# Mutating a minibinder against FlbT

A leucine on the surface of FlbT, a flagellar biosynthesis repressor from Alphaproteobacteria, is the landmark of this site. Both helices of a 63-residue minibinder, and the loop joining them, gather around it.

Target sequence: MPLKLSLPRGEKLVVNGAVIKNDGPDVNLVFENQAHIMRQKDIMTLEEATSPGRRIYLAMQCAYMFTDRHAEHLSDFGSLLSEFREAAPSADPITKKIMQLAQDGDLYGALKECRKLIDYEQEILQHVQ

Starting binder: MSEYERLQRKTAEALRAAIGGSGDESFIADPEEVYELIQRVKDAIREFYREMLRVLREADRRR

Backbone model:
Amino acid sequence: MPLKLSLPRGEKLVVNGAVIKNDGPDVNLVFENQAHIMRQKDIMTLEEATSPGRRIYLAMQCAYMFTDRHAEHLSDFGSLLSEFREAAPSADPITKKIMQLAQDGDLYGALKECRKLIDYEQEILQHVQ
Amino acid sequence: MSEYERLQRKTAEALRAAIGGSGDESFIADPEEVYELIQRVKDAIREFYREMLRVLREADRRR
Repeated sequence: MPLKLSLPRGEKLVVNGAVIKNDGPDVNLVFENQAHIMRQKDIMTLEEATSPGRRIYLAMQCAYMFTDRHAEHLSDFGSLLSEFREAAPSADPITKKIMQLAQDGDLYGALKECRKLIDYEQEILQHVQ
Repeated sequence: MSEYERLQRKTAEALRAAIGGSGDESFIADPEEVYELIQRVKDAIREFYREMLRVLREADRRR
């Protein structure tokens, strides 16, 4: 089924690593076949990658968005996730799901689950004295 | 301020210094430039990242 999304004036969208900015009136877009799409609100900047969980998100984001260096970004993602699992085994229900989604090729789904990992990370760190 | 929060603040400072103060556009505009920035970022925050993992490990044990 084609993906439909609205893109307001001035909003940016990433499609297969290309940055598109709507410089005209509000539009509705239909993607008739598969593309790696990220809305501006879901993009993490390099400056925001200030924790292990955020670095995992950034690595998966890069693997999802860019065809260049795809294998390197996936390798970074895997190494970072492994380090997180070793540090915080209590996150296994989340980290195992992230790995399964990535192995299934559902990189956008993996990205969404990485957001849950960031939330979990923040939650457990609030209890450290 | 917790140890983790202090590390996070120091990491943010190191990230800004390594990135060179460019805006959101440098992140998205060129995939090869992004990759090079990521490598520079990795070097800049290496020790802070290791410390964050140690703190995360301690937090996990106390759950």

All structures and binding outcomes described here are computed predictions, not measurements.

The landmark is target Leu46. The binder's first helix passes target Glu47 and Thr50, while its second stretches from target Phe66, past Arg55, to a nonpolar patch around Phe84 and Ile124. Each trial mutates the parent, meaning the best binder so far, and mutations carry forward only when the variant outperforms it.

## Trial 1: F27M/I38T/L56K

Binder Phe27 and Ile38 both touch target Leu46, while binder Leu56 sits among target Phe84, Ala87, Ala88, Ile124 and Leu125. Predicted binding is far weaker, and the variant cannot be placed reliably. Burying a lysine's charge in a nonpolar patch is a plausible cause, though the other mutations may contribute.

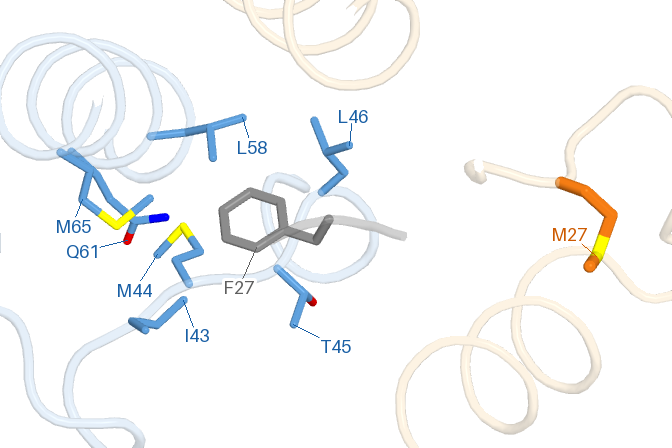
F27M laid onto the parent's pose, with the old side chain gray, the new one orange, and target residues including Ile43, Leu46, Leu58 and Met65 blue. Here and below, any dashes link polar atoms that lie close in one sampled model; a bond that most other predictions lack is treated as absent in the text.

## Trial 2: I19Y/I45L/V55A

Binder Ile19 rests on target Leu46 and Glu47; binder Ile45 and Val55 graze target Arg55 and Leu125, respectively. The variant underperforms in silico. The tyrosine keeps the same partners, but position 45 loses contact and binder Tyr49 leaves target Pro52 and Leu80 for Ala49 and Ser51, suggesting that packing shifts beyond the mutated sites.

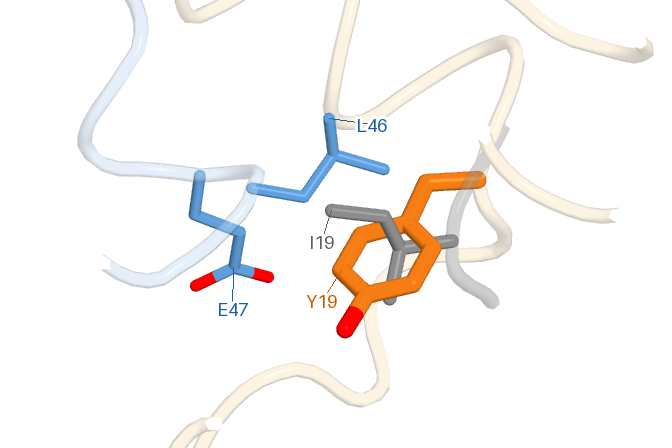
I19Y beside target Leu46 and Glu47.

## Trial 3: I28T/K42D

In the binder's loop, Ile28 touches target Val19, and on its second helix Lys42 forms a salt bridge with target Asp76. Predicted binding is essentially unchanged. The threonine only brushes Val19, while the aspartate pairs with target Arg55. With both charges available nearby, one salt bridge may simply replace another.

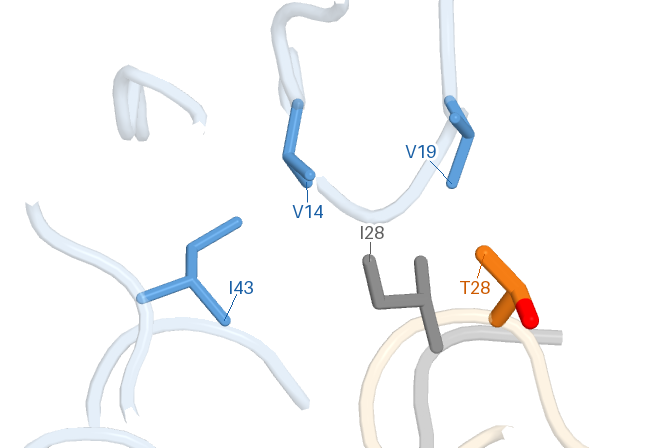
I28T near target Val14, Val19 and Ile43.

## Trial 4: Y4F/Y35F

Binder Tyr4 lies against target Leu125, and binder Tyr35 against target Arg69 and Glu72. Removing both hydroxyls is predicted to improve binding, and this variant becomes the parent. Binder Phe4 adds contacts with target Ser51 and Pro52, whereas Phe35 keeps its partners. The less polar ring may settle more readily between the target's proline and leucine, although neither mutation is tested alone.

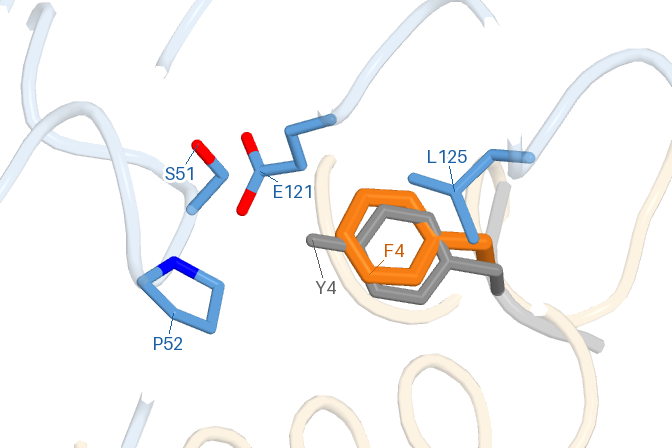
Y4F among target Ser51, Pro52, Glu121 and Leu125.

## Trial 5: S26P/Y49G/R57W

Binder Ser26 has no lasting partner, Tyr49 covers target Pro52, Arg55 and Leu80, and binder Arg57 meets target Ala87. The combination is computed to be neutral. The tryptophan stays on Ala87, and the glycine scarcely reaches Pro52. Either the tyrosine ring contributes little, or new contacts elsewhere offset its loss.

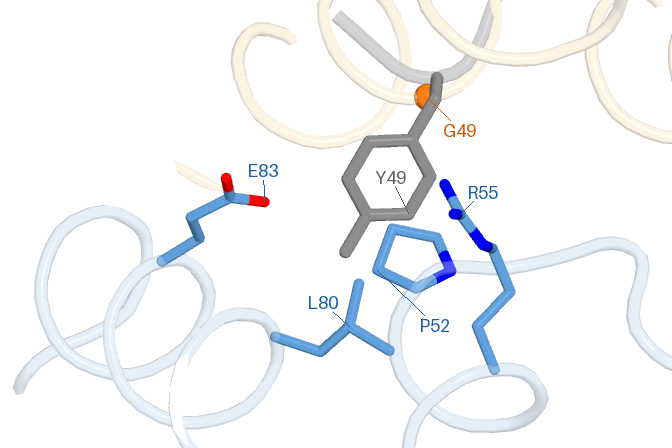
Y49G facing target Pro52, Arg55, Leu80 and Glu83.

## Trial 6: L37H/I38V/K42D

Binder Leu37 leans on target Leu46, which binder Ile38 now only skims, and binder Lys42 pairs with target Asp76. These mutations are expected to hurt. The aspartate again finds target Arg55, and the histidine remains against Leu46. Since K42D was tolerated earlier, suspicion falls on the more polar histidine or the smaller valine.

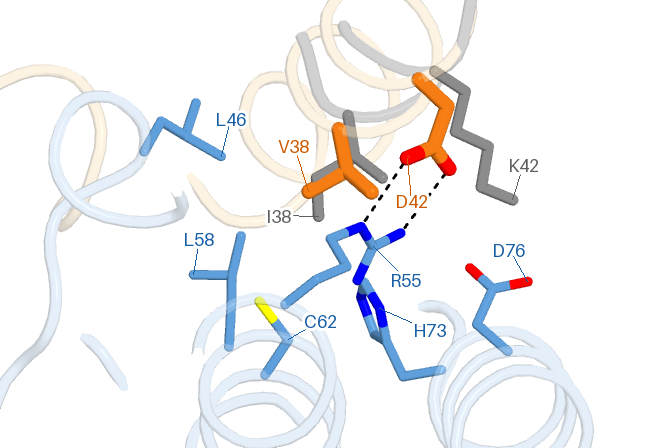
I38V/K42D with target Leu46, Arg55 and Asp76.

## Trial 7: L15F/I19P/P31T

Binder Leu15 and Ile19 touch target Glu47, with Ile19 also on Leu46; binder Pro31 meets target Phe66 and Asp68. Predicted binding is weaker. The threonine gains hydrogen bonds to target His73 and the Asp68 backbone, and the phenylalanine reaches Leu46, but position 19 disengages. Proline lacks a backbone NH and may disturb the first helix enough to outweigh those additions.

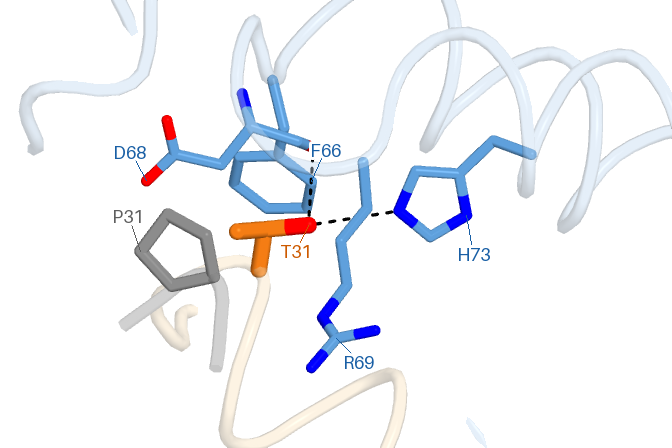
P31T near target Phe66, Asp68, Arg69 and His73.

## Trial 8: M52H/A59L/D60I

Binder Met52 spans target Thr50 to Pro52, binder Ala59 touches target Leu125 and Val128, and binder Asp60 hydrogen-bonds to target Ser90. The set is computed to be unfavorable. The histidine retains only Pro52, the leucine trades Leu125 for Ile124, and the isoleucine exchanges hydrogen bonds for packing on target Tyr120 and Ile124. Added bulk may unseat this end of the helix.

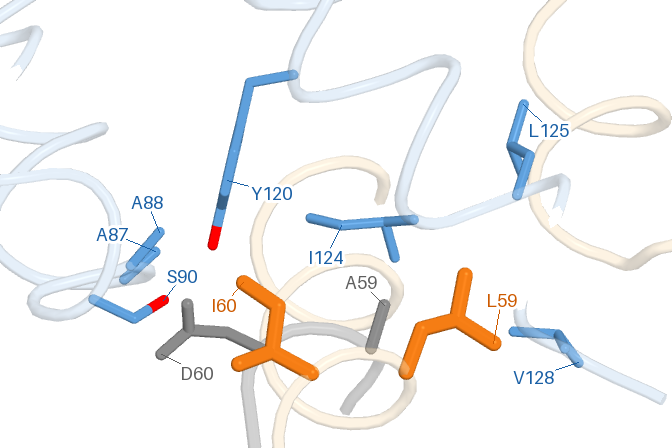
A59L/D60I beside target Ser90, Tyr120, Ile124 and Val128.

## Trial 9: F4L/L53Q/D60V

Binder Phe4 and Leu53 share target Pro52, and binder Asp60 bonds to target Ser90. The variant underperforms badly in silico, with no trustworthy pose to inspect. Losing a ring and adding polarity around Pro52 may weaken packing, and valine is a poor helix former, but these effects cannot be separated.

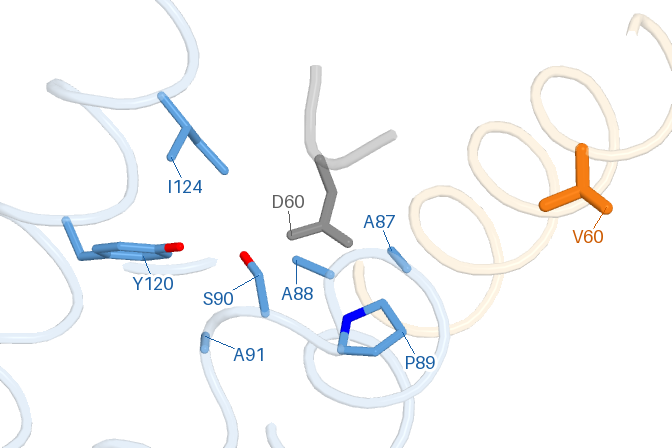
D60V laid onto the parent's pose, near target Ala88, Ser90 and Tyr120.

## Trial 10: F4Y/A59G

Binder Phe4 contacts target Ser51, Pro52 and Leu125, and binder Ala59 contacts target Leu125 and Val128. The pair is predicted to impair binding. The restored tyrosine hydrogen-bonds to target Gln122 but leaves Ser51 and Pro52, consistent with a preference for phenylalanine. Glycine may also cost something, since it thins the packing and tends to loosen helices.

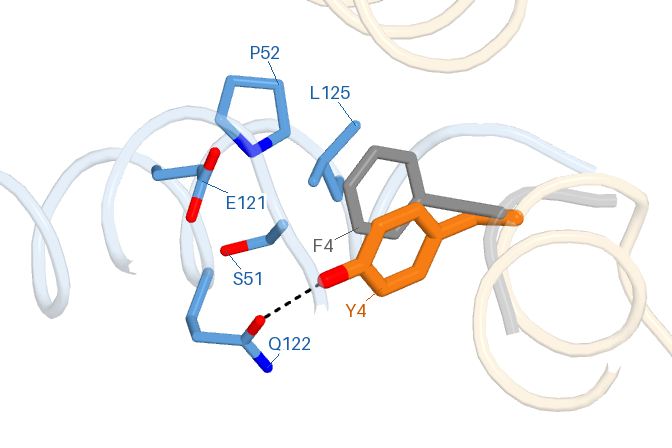
F4Y among target Ser51, Pro52, Gln122 and Leu125.

## Trial 11: L15I/K42D/M52L

Binder Leu15 touches target Glu47, binder Lys42 pairs with target Asp76, and binder Met52 lies along target Thr50 to Pro52. Predicted binding is stronger, so all three mutations enter the parent. The isoleucine adds target Leu46, the aspartate bridges to Arg55, and the leucine keeps Pro52. Binder Ile38 also returns to Leu46. Because the same salt bridge appeared in neutral and weaker variants, the nonpolar changes may matter more, alone or together with it.

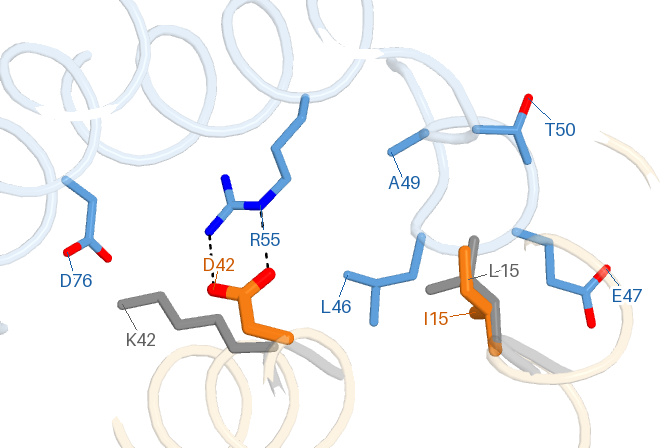
L15I/K42D with target Leu46, Glu47, Arg55 and Asp76.

## Trial 12: I28Q/L56F

Binder Ile28 now only grazes target Val19, while binder Leu56 nestles against target Phe84, Ala88 and Ile124. This change is expected to hurt. The phenylalanine also reaches target Glu121 and Leu125, but binder Ala59 loses Leu125 and binder Asp60 loses its bond to the target Ser90 backbone. The larger ring may prop its neighbors away from the surface.

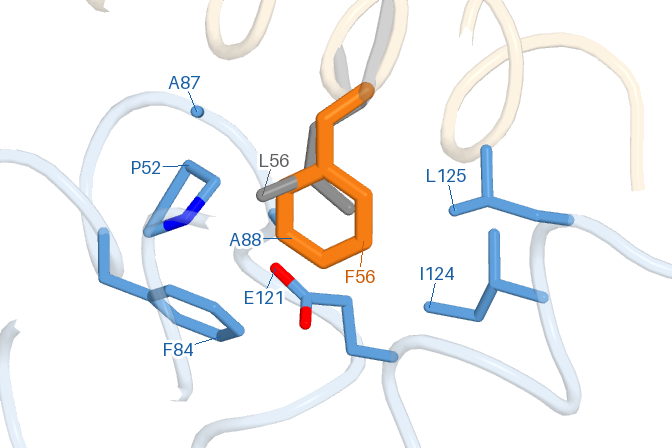
L56F against target Phe84, Ala88, Ile124 and Leu125.

## Trial 13: S26E/Q39R/D60A

Binder Ser26 and Gln39 lack stable partners, and Asp60 bonds to target Ser90. The variant matches the parent in silico. The glutamate pairs with target Lys12, and the arginine with target Asp76, though close to the like charge of Arg55. The alanine touches only target Ala88. The Ser90 hydrogen bonds therefore seem dispensable, or at least replaceable.

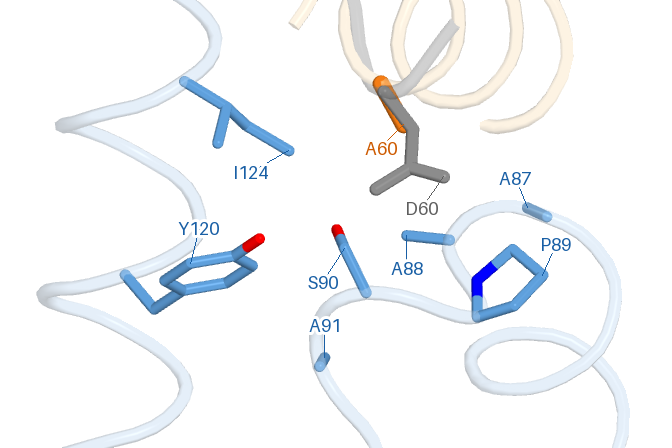
D60A near target Ala88, Pro89 and Ser90.

## Trial 14: S26E/F27W/E32D

Binder Ser26 is unengaged, Phe27 touches target Ile43, and binder Glu32 pairs with target Arg69. Predicted binding holds steady. The glutamate finds no partner this time, while the tryptophan spreads over target Thr45, Leu46, Met65 and Phe66. The shorter aspartate loses Arg69, but binder Glu36 takes over that bridge, perhaps compensating.

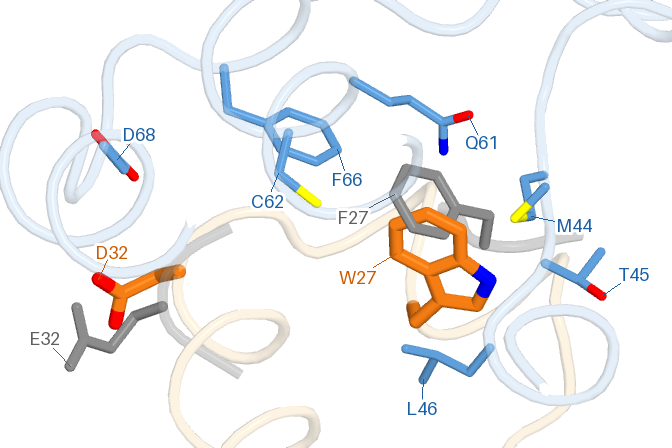
F27W/E32D beside target Thr45, Leu46, Phe66 and Asp68.

## Trial 15: L37F/Y49W/L56M

Binder Leu37 touches target Leu46, binder Tyr49 covers target Pro52, Arg55 and Leu80, and binder Leu56 fills the patch at target Phe84. The result is computed to be unfavorable. Both new rings keep their partners, and the tryptophan adds a hydrogen bond to target Glu83. The methionine, however, trades target Ala88 and Ile124 for Pro52 and Glu121, again suggesting that leucine fits better.

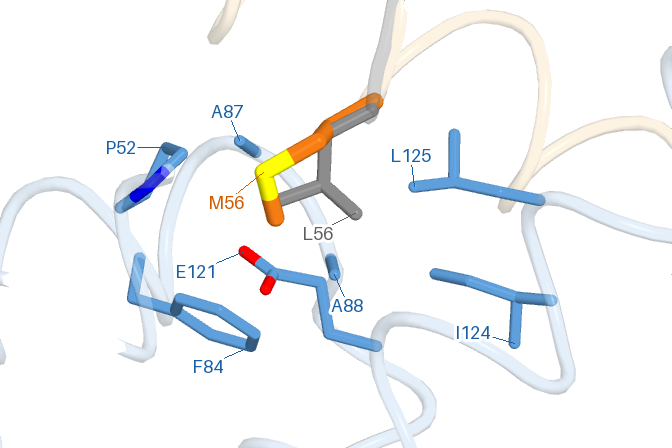
L56M among target Pro52, Phe84, Glu121 and Ile124.

## Trial 16: S26E/F27W/V41I

Binder Ser26 and Val41 make no consistent contact, and Phe27 rests on target Ile43. The mutations are expected neither to help nor to hurt. The glutamate bridges to target Lys12, the isoleucine reaches target Leu46 as binder Ile15 leaves it, and the tryptophan stays on Ile43. Its different placement from trial 14 suggests an adaptable loop.

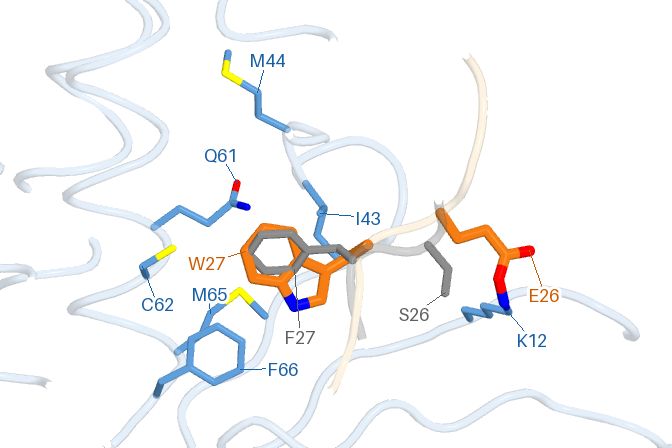
S26E/F27W near target Lys12, Ile43 and Met65.

## Trial 17: E32D/I38V/Y49R

Binder Glu32 pairs with target Arg69, binder Ile38 touches target Leu46, and binder Tyr49 covers target Pro52, Arg55 and Leu80. Predicted binding is about the same. Yet the salt bridge disappears, packing thins, and the new arginine sits near positively charged Arg55. The contacts do not explain this tolerance.

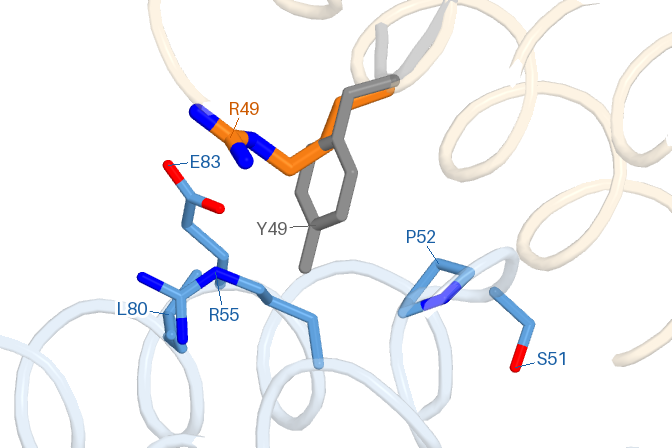
Y49R facing target Pro52, Arg55, Leu80 and Glu83.

## Trial 18: E25D/F27L/F35Y

Binder Glu25 has no regular partner, Phe27 meets target Ile43, and binder Phe35 lies on target Arg69, Glu72 and His73. In silico, the variant is level with the parent. The aspartate pairs with target Lys12, and the leucine moves to target Thr45, Leu46 and Leu58. The tyrosine keeps the same neighbors, hinting that Y4F mattered more than Y35F in trial 4.

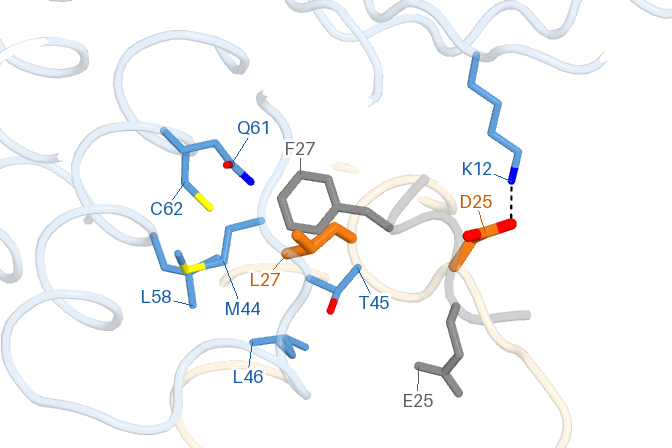
E25D/F27L with target Lys12, Thr45, Leu46 and Leu58.

## The final design: Y4F/L15I/Y35F/K42D/M52L

The best design is the trial 11 variant, which also carries the mutations of trial 4. Its predicted binding is far stronger than the starting binder's, and its interface is modelled with confidence.

Final binder: MSEFERLQRKTAEAIRAAIGGSGDESFIADPEEVFELIQRVDDAIREFYRELLRVLREADRRR

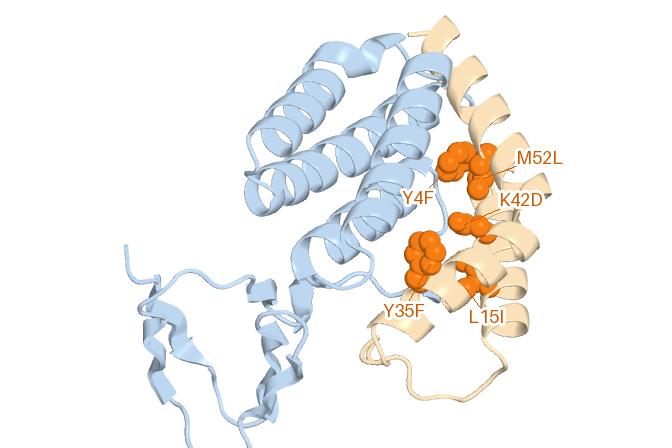
The final complex, with the target pale blue, the binder pale orange, and side chains that differ from the start as orange spheres.

## What FlbT wants from a binder

The predictions favor well-fitted nonpolar side chains in two regions, although mutations always came in groups, so each positional preference is an inference. Around target Leu46 and Glu47, they favor aliphatic binder residues: Ile15, Ile19, Leu37 and Ile38. From target Pro52 to Phe84 and Leu125, they favor binder Phe4, leucines at 52, 53 and 56, and a small alanine at 59. Every variant replacing binder Ile19, Leu37, Leu56 or Ala59 underperforms in silico.

Between these regions, binder Asp42 complements target Arg55, though a lysine paired with target Asp76 is also accommodated. Binder position 35 accepts either phenylalanine or tyrosine, and positions 25 to 28, 32, 49 and 60 each tolerate some change. Extra loop salt bridges bring no evident predicted gain.

The predictions argue against charge or extra bulk at binder position 56, proline at 19, glycine at 59, branched nonpolar residues at 60, and polar replacements at 37, 52 and 53. Above all, they favor side chains that fill their place without displacing their neighbors.